Client: The target is a nucleotidyltransferase domain-containing protein from Eubacteriales, possibly a single domain of it: MNDLKPALAQLAKDCGARKLVLFGSRARGDNRPRSDIDLAVFGMPEEHQTRFWCGMDDLPTLLKYDVVFVDDYTSPELLAEIDRDGVILYENQTR

The starting design is an 82-residue minibinder: PRAELRKMSMVFMRQMRGNASRMPIEKLKRTAANVLREHEELARAEEVREAFRAFAEEVAAMSLDEFRAMLEMLLAEFDRQQ

A model of the two together, with the target as the first chain:
Amino acid sequence: MNDLKPALAQLAKDCGARKLVLFGSRARGDNRPRSDIDLAVFGMPEEHQTRFWCGMDDLPTLLKYDVVFVDDYTSPELLAEIDRDGVILYENQTR
Amino acid sequence: PRAELRKMSMVFMRQMRGNASRMPIEKLKRTAANVLREHEELARAEEVREAFRAFAEEVAAMSLDEFRAMLEMLLAEFDRQQ
């Protein structure tokens, strides 16, 4: 897991995300060993999201990703979970 | 080419699972066609590129009812494999 974080951060940056956040059980530290990797992606242009998915799939892991591309329709409950538990893996500092 | 097709098809299904919870079926159909064309652009093997191009054309051409029925079947199979 820790070996994946720099690669995920770079991929999110290359695909134009504003922010990439790890959330869920892995961010809390109460995950099972094979739990999904829960990711929240903020601000990535829609036209780059397929490249992001394909790039993640090429990373050296057997774990599955559960990705939320945050938008205006994302539920408040999910946003609260991300805010509460989230660990920022990447954030664009040139705003 | 068979391994690439399997991998990229699973990526497509994960994209559709996520998108299905976020948008009405009319937008989902347009999005599916666009995403399939993006997979075509990213694929390396020509056979895989042709498969995604053909499927994008099928999705664009099918009726909304046909798309809904097909997507329900694909997602049910995808969920069963998880």

Where do they meet?

Consultant: Mainly along a target helix bearing Thr50, Arg51, Trp53, Cys54, Asp57 and Asp58. The binder faces it with Lys7, Val11, Arg14 and Gln15 from its first helix, and Glu38, His39 and Leu42 from its second. All structures and binding outcomes here come from computation, and none is measured.

Client: What does the first round, E38Q, do?

Consultant: The binder's Glu38 rests against target Thr50 and hydrogen-bonds to it. The change is predicted to stabilize the complex, making this the current lead. Gln38 keeps those contacts, touches target Glu47 and hydrogen-bonds to the backbone of target Glu46 and Thr50. Binder Arg14 also gains a salt bridge to target Asp57. A neutral amide that can donate hydrogen bonds probably suits this acidic neighborhood better than a carboxylate.

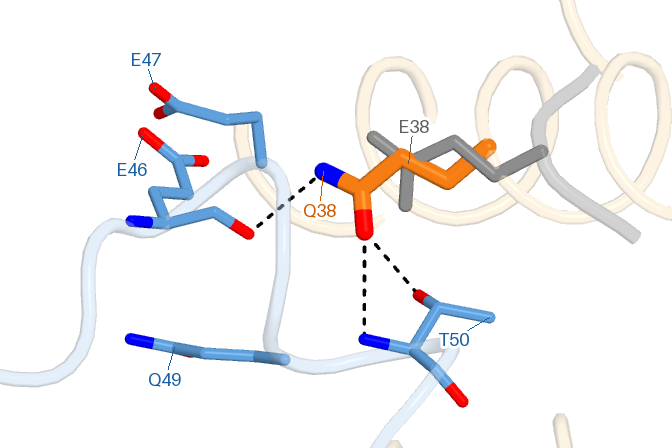
E38Q beside target Glu46, Glu47, Gln49 and Thr50, with the old side chain gray, the new one orange and target residues blue. Only one of the repeated predictions is pictured each time, with dashes for its possible hydrogen bonds; some don't hold up in repeat predictions, and the text doesn't count them.

Client: How about Q15L?

Consultant: Binder Gln15 lies against target Thr50 and Trp53, hydrogen-bonding to the threonine. Leucine is predicted to destabilize the complex greatly. It touches both residues plus target Gln49 and Phe69, and several contacts shift elsewhere. The broader contact apparently cannot make up for the lost hydrogen bond.

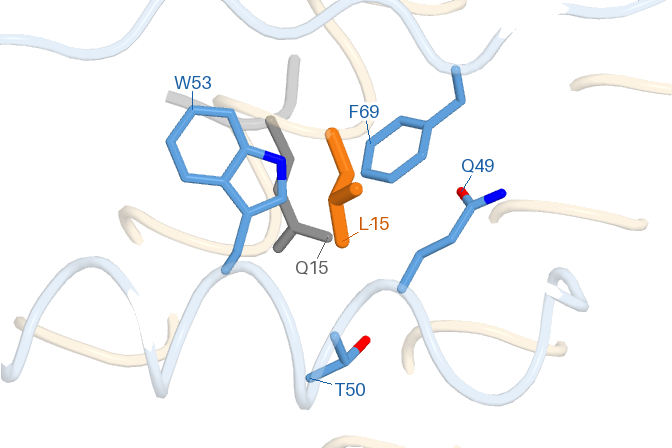
Q15L with target Gln49, Thr50, Trp53 and Phe69.

Client: And P24W?

Consultant: Pro24, in the loop between the binder's first two helices, leans on target Tyr73. This change is predicted to destabilize the complex severely. No reliable bound arrangement emerges, so the new contacts are unknown. The loop may need proline's rigidity or compactness.

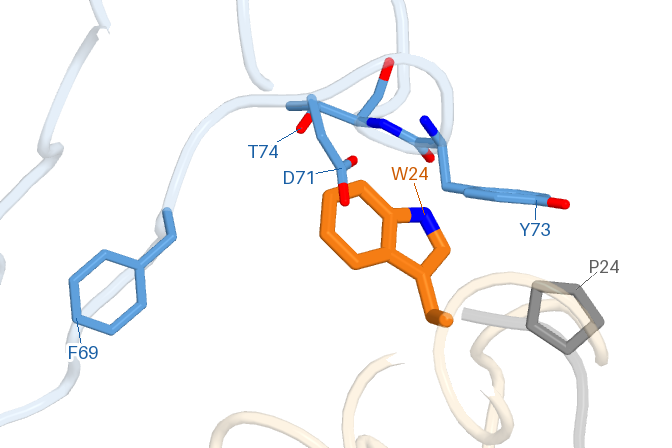
P24W laid onto the earlier design's pose, with target Phe69, Asp71, Tyr73 and Thr74.

Client: What happens with S21R+L42A?

Consultant: In the binder, loop residue Ser21 has no lasting target contact, while Leu42 sits against target Thr50 and Arg51. The pair is predicted to strongly destabilize the complex. Arg21 forms a salt bridge with target Asp66, but Ala42 falls out of steady contact. Lost packing may outweigh the new bridge, though this round cannot separate the changes.

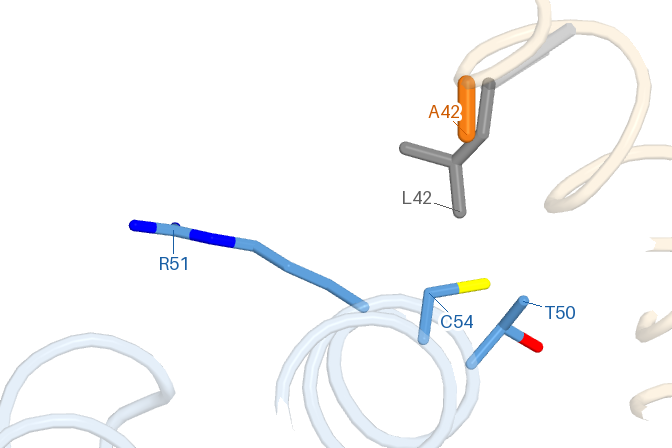
L42A with target Thr50, Arg51 and Cys54.

Client: What about P24I?

Consultant: This again replaces the binder proline that touches target Tyr73. Isoleucine is predicted to destabilize the complex greatly, and the binder's placement becomes uncertain. Since two quite different hydrophobic residues fare alike, proline's constraint on the backbone may be what matters.

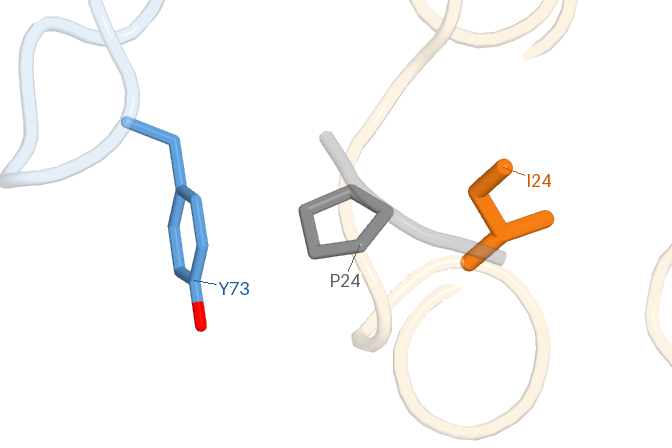
P24I superimposed on the earlier design's pose, beside target Tyr73.

Client: How does N34H fare?

Consultant: Asn34, on the binder's second helix, hydrogen-bonds to target Glu46. The change is predicted to destabilize the complex, so the current lead still carries only E38Q. His34 finds no consistent partner, suggesting that its ring cannot reproduce the amide's bonding geometry.

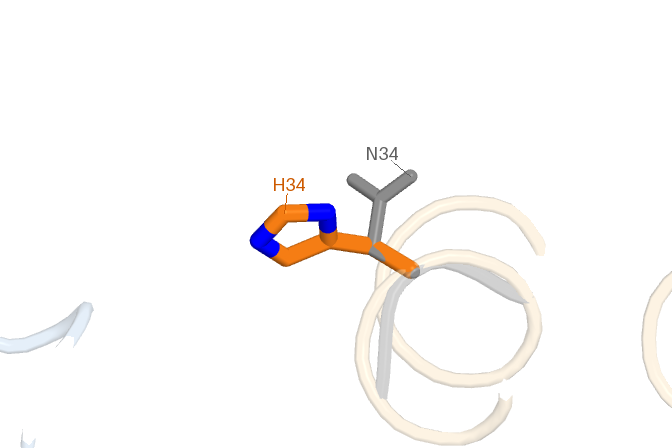
N34H, with the old binder laid onto the new pose.

Client: And Q15I?

Consultant: It replaces binder Gln15, with its hydrogen bond to target Thr50 and its packing against that residue and Trp53. The swap is predicted to destabilize the complex sharply. There is no trustworthy pose to inspect, but isoleucine, like leucine, lacks the amide, which points to a need for that polar contact.

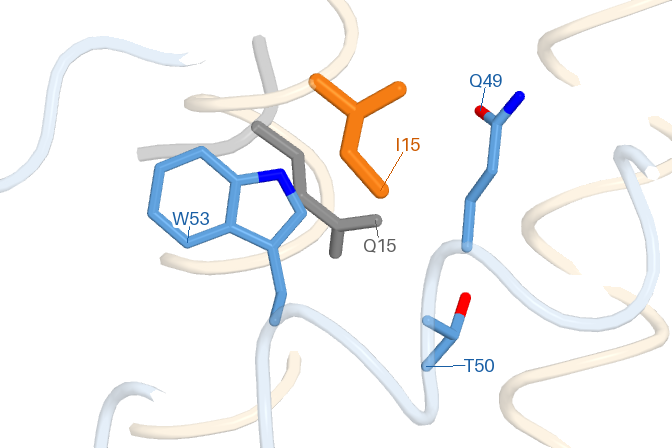
Q15I with target Gln49, Thr50 and Trp53.

Client: What does M10R do?

Consultant: Met10, on the binder's first helix, has no persistent contact with the target. Arginine is predicted to stabilize the complex and joins E38Q in the current lead. It forms a salt bridge with target Asp57, so the gain likely comes from bringing a long, positive side chain within reach of that acid.

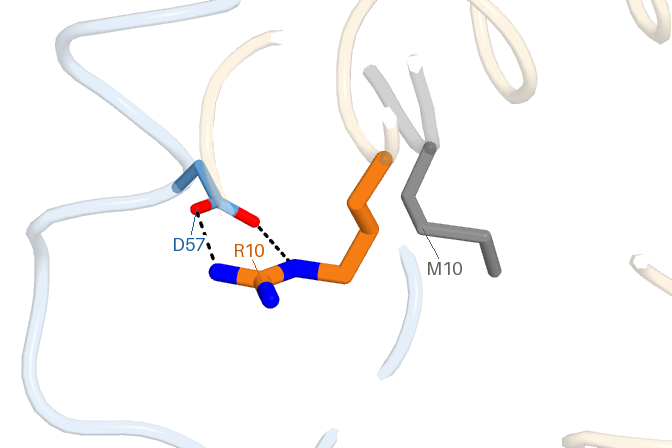
M10R with target Asp57.

Client: How about V11H?

Consultant: Binder Val11 nestles among target Trp53, Cys54 and Asp57. Histidine there is predicted to destabilize the complex severely, leaving no dependable pose. A larger, more polar ring probably fits poorly where the helices pack closely.

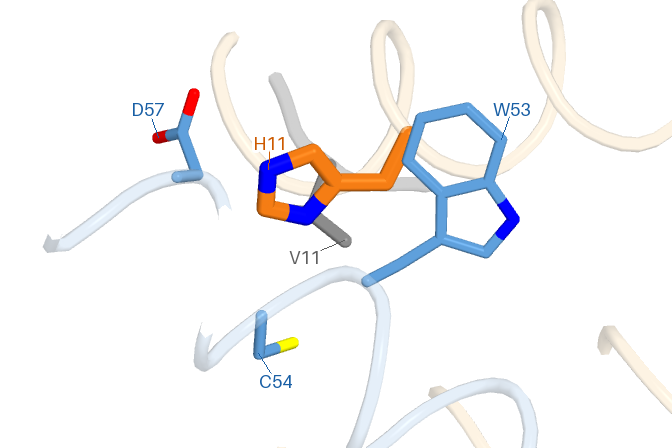
V11H with target Trp53, Cys54 and Asp57.

Client: What comes of K7Q+L42M?

Consultant: Binder Lys7 touches target Asp57 and forms a salt bridge with Asp58, while binder Leu42 meets target Thr50 and Arg51. Together the changes are predicted to destabilize the complex greatly. Gln7 hydrogen-bonds to both aspartates, and Met42 keeps leucine's partners while adding target Cys54. The lost charge, methionine's greater flexibility or both could be responsible.

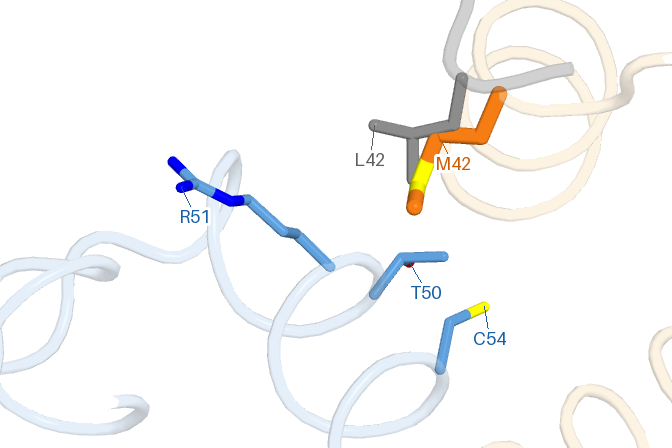
L42M with target Thr50, Arg51 and Cys54.

Client: And R14W?

Consultant: Binder Arg14 lies against target Trp53 and pairs with Asp57. Tryptophan is predicted to leave stability about the same, so the current lead stays. Trp14 gives up the salt bridge and contacts target Trp53 and Lys64. That packing, with gains elsewhere such as a bridge from binder Lys27 to target Asp71, may offset the loss.

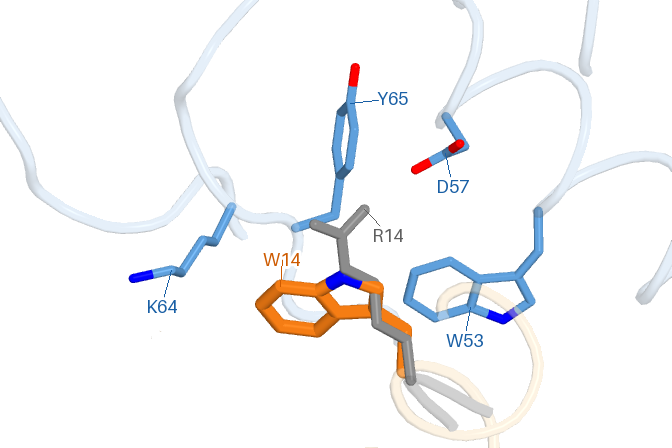
R14W with target Trp53, Asp57, Lys64 and Tyr65.

Client: What about H39L?

Consultant: The binder's His39 rests on target Thr50. Replacing it with leucine is predicted to destabilize the complex. Leu39 still touches that threonine, although binder Val11 loses contact with target Asp57. The helices may settle differently, but the contacts offer no clear explanation.

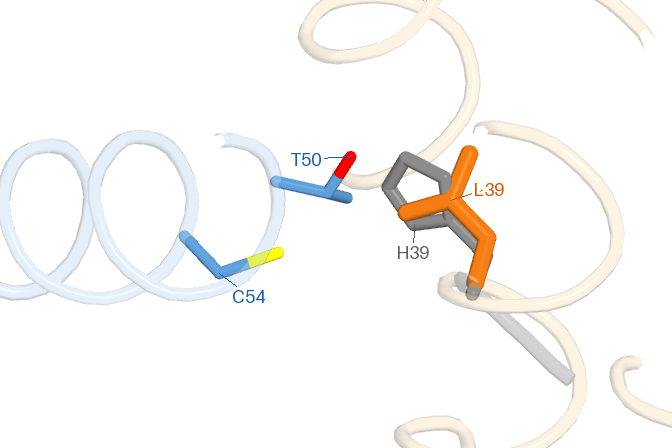
H39L with target Thr50 and Cys54.

Client: How does L42A do by itself?

Consultant: Binder Leu42 packs against target Thr50 and Arg51, and shortening it is predicted to strongly destabilize the complex. Ala42 makes no lasting contact, and binder Gln15 loses its packing on target Thr50. Leucine's bulk seems to support the surrounding interface, and its removal could be enough to explain the S21R+L42A result.

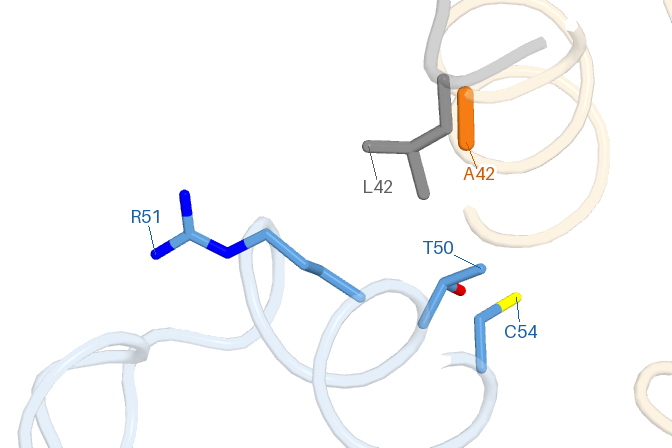
L42A beside target Thr50, Arg51 and Cys54.

Client: And R22A?

Consultant: In the current lead, loop residue Arg22 forms a salt bridge with target Asp71. Predicted stability is essentially unchanged with alanine, which is not carried forward. Ala22 has no regular target partner, so the bridge probably contributes little, as is common for charge pairs exposed to water.

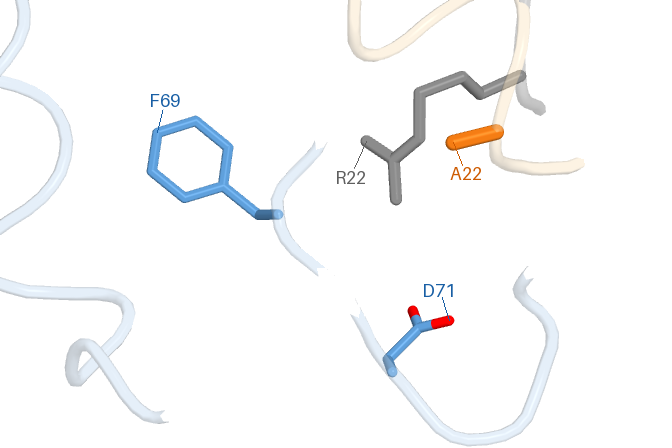
R22A with target Phe69 and Asp71.

Client: What happens with R14K?

Consultant: Binder Arg14 still has its packing on target Trp53 and its salt bridge to Asp57. Lysine is predicted to stabilize the complex and enters the current lead. Lys14 keeps both interactions, so the contacts alone do not explain the gain. Perhaps its smaller charged group shares the aspartate more easily with binder Arg10.

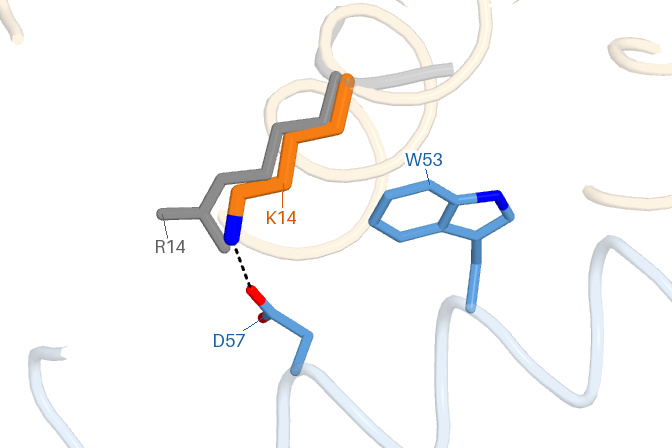
R14K with target Trp53 and Asp57.

Client: How about K7H?

Consultant: Binder Lys7 lies against target Asp57 and pairs its charge with Asp58. The change is predicted to destabilize the complex. His7 keeps the packing and hydrogen-bonds to both aspartates, as Gln7 does, but has no salt bridge. Histidine is mostly uncharged at neutral pH, so this acidic spot probably prefers a full positive charge.

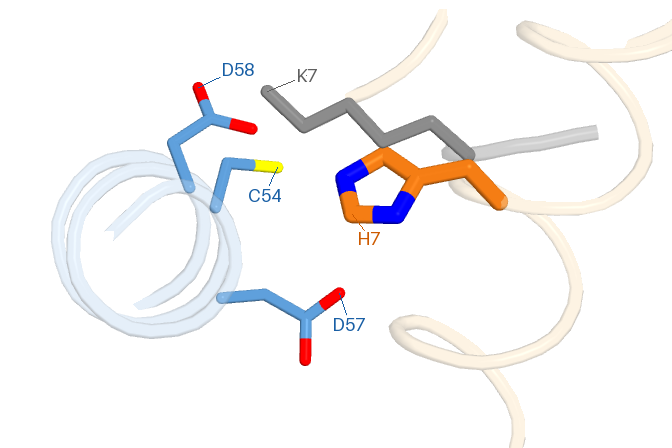
K7H with target Cys54, Asp57 and Asp58.

Client: What does M8H+V35I do?

Consultant: Met8, on the binder's first helix, has no sustained target contact, and Val35, on its second, only grazes target Thr50. The pair is predicted to stabilize the complex, and both join the current lead. His8 just brushes target Cys54, while Ile35 remains in marginal contact with target Thr50. Such faint contacts do not explain the gain, and neither change can be credited alone.

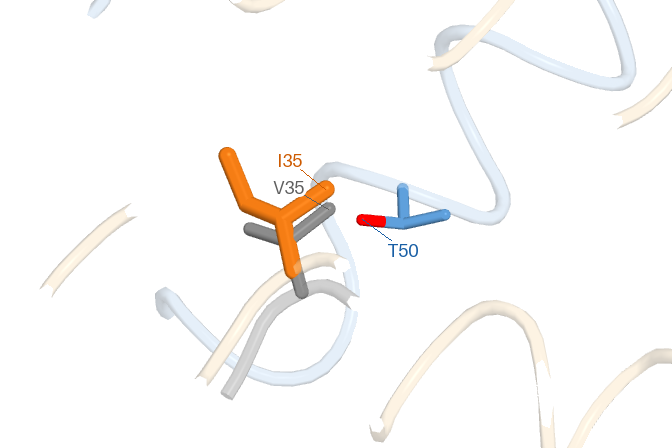
V35I with target Thr50.

Client: And R10H?

Consultant: Binder Arg10 forms a salt bridge with target Asp57. Histidine is predicted to destabilize the complex, so arginine stays. His10, like the original methionine, has no steady hold on the target, probably because it lacks arginine's charge and reach.

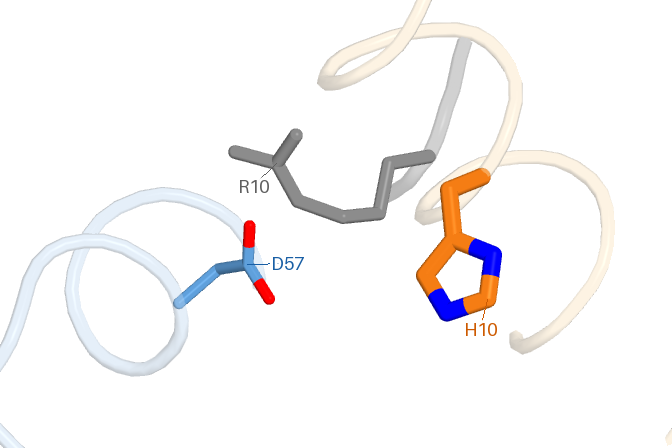
R10H with target Asp57.

Client: Which design ranks highest overall?

Consultant: The one carrying M8H+M10R+R14K+V35I+E38Q. Together these changes are predicted to stabilize the complex greatly relative to the start, and the interface is modelled with confidence. Its sequence is: PRAELRKHSRVFMKQMRGNASRMPIEKLKRTAANILRQHEELARAEEVREAFRAFAEEVAAMSLDEFRAMLEMLLAEFDRQQ

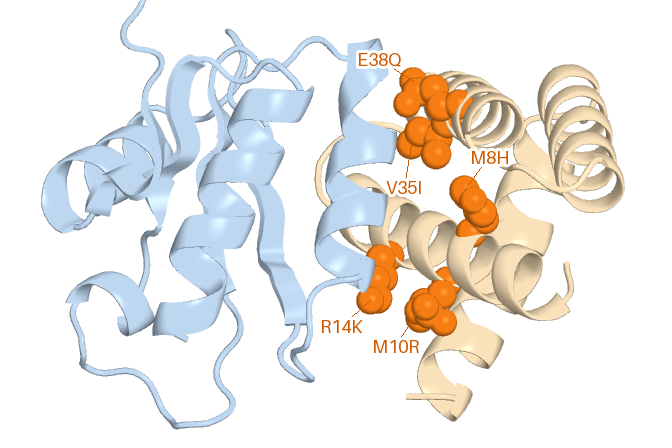
The whole final complex, with the target pale blue, the binder pale orange and side chains that differ from the start as orange spheres.

Client: So what does this target want from a binder?

Consultant: The predictions favor positive charge facing target Asp57 and Asp58, supplied by binder Lys7, Arg10 and Lys14. Position 14 also packs on target Trp53 and is more tolerant: tryptophan roughly matches arginine, though lysine ranks best. Beside these charges, the compact binder Val11 suits the surface formed by target Trp53, Cys54 and Asp57.

Around target Thr50, they favor hydrogen-bonding amides at binder positions 15 and 38, with His39 and the bulky, hydrophobic Leu42 packed alongside. They also favor keeping binder Pro24 and Asn34, and taking His8 and Ile35 as a pair, while the Arg22 side chain appears dispensable.

On the binder, they argue against leucine or isoleucine at 15, histidine at 7, 10, 11 or 34, leucine at 39, alanine at 42, and large hydrophobic replacements for the loop proline. Across these variants, predicted stability seems to depend more on matching local charge, hydrogen bonding and shape than on touching more of the target.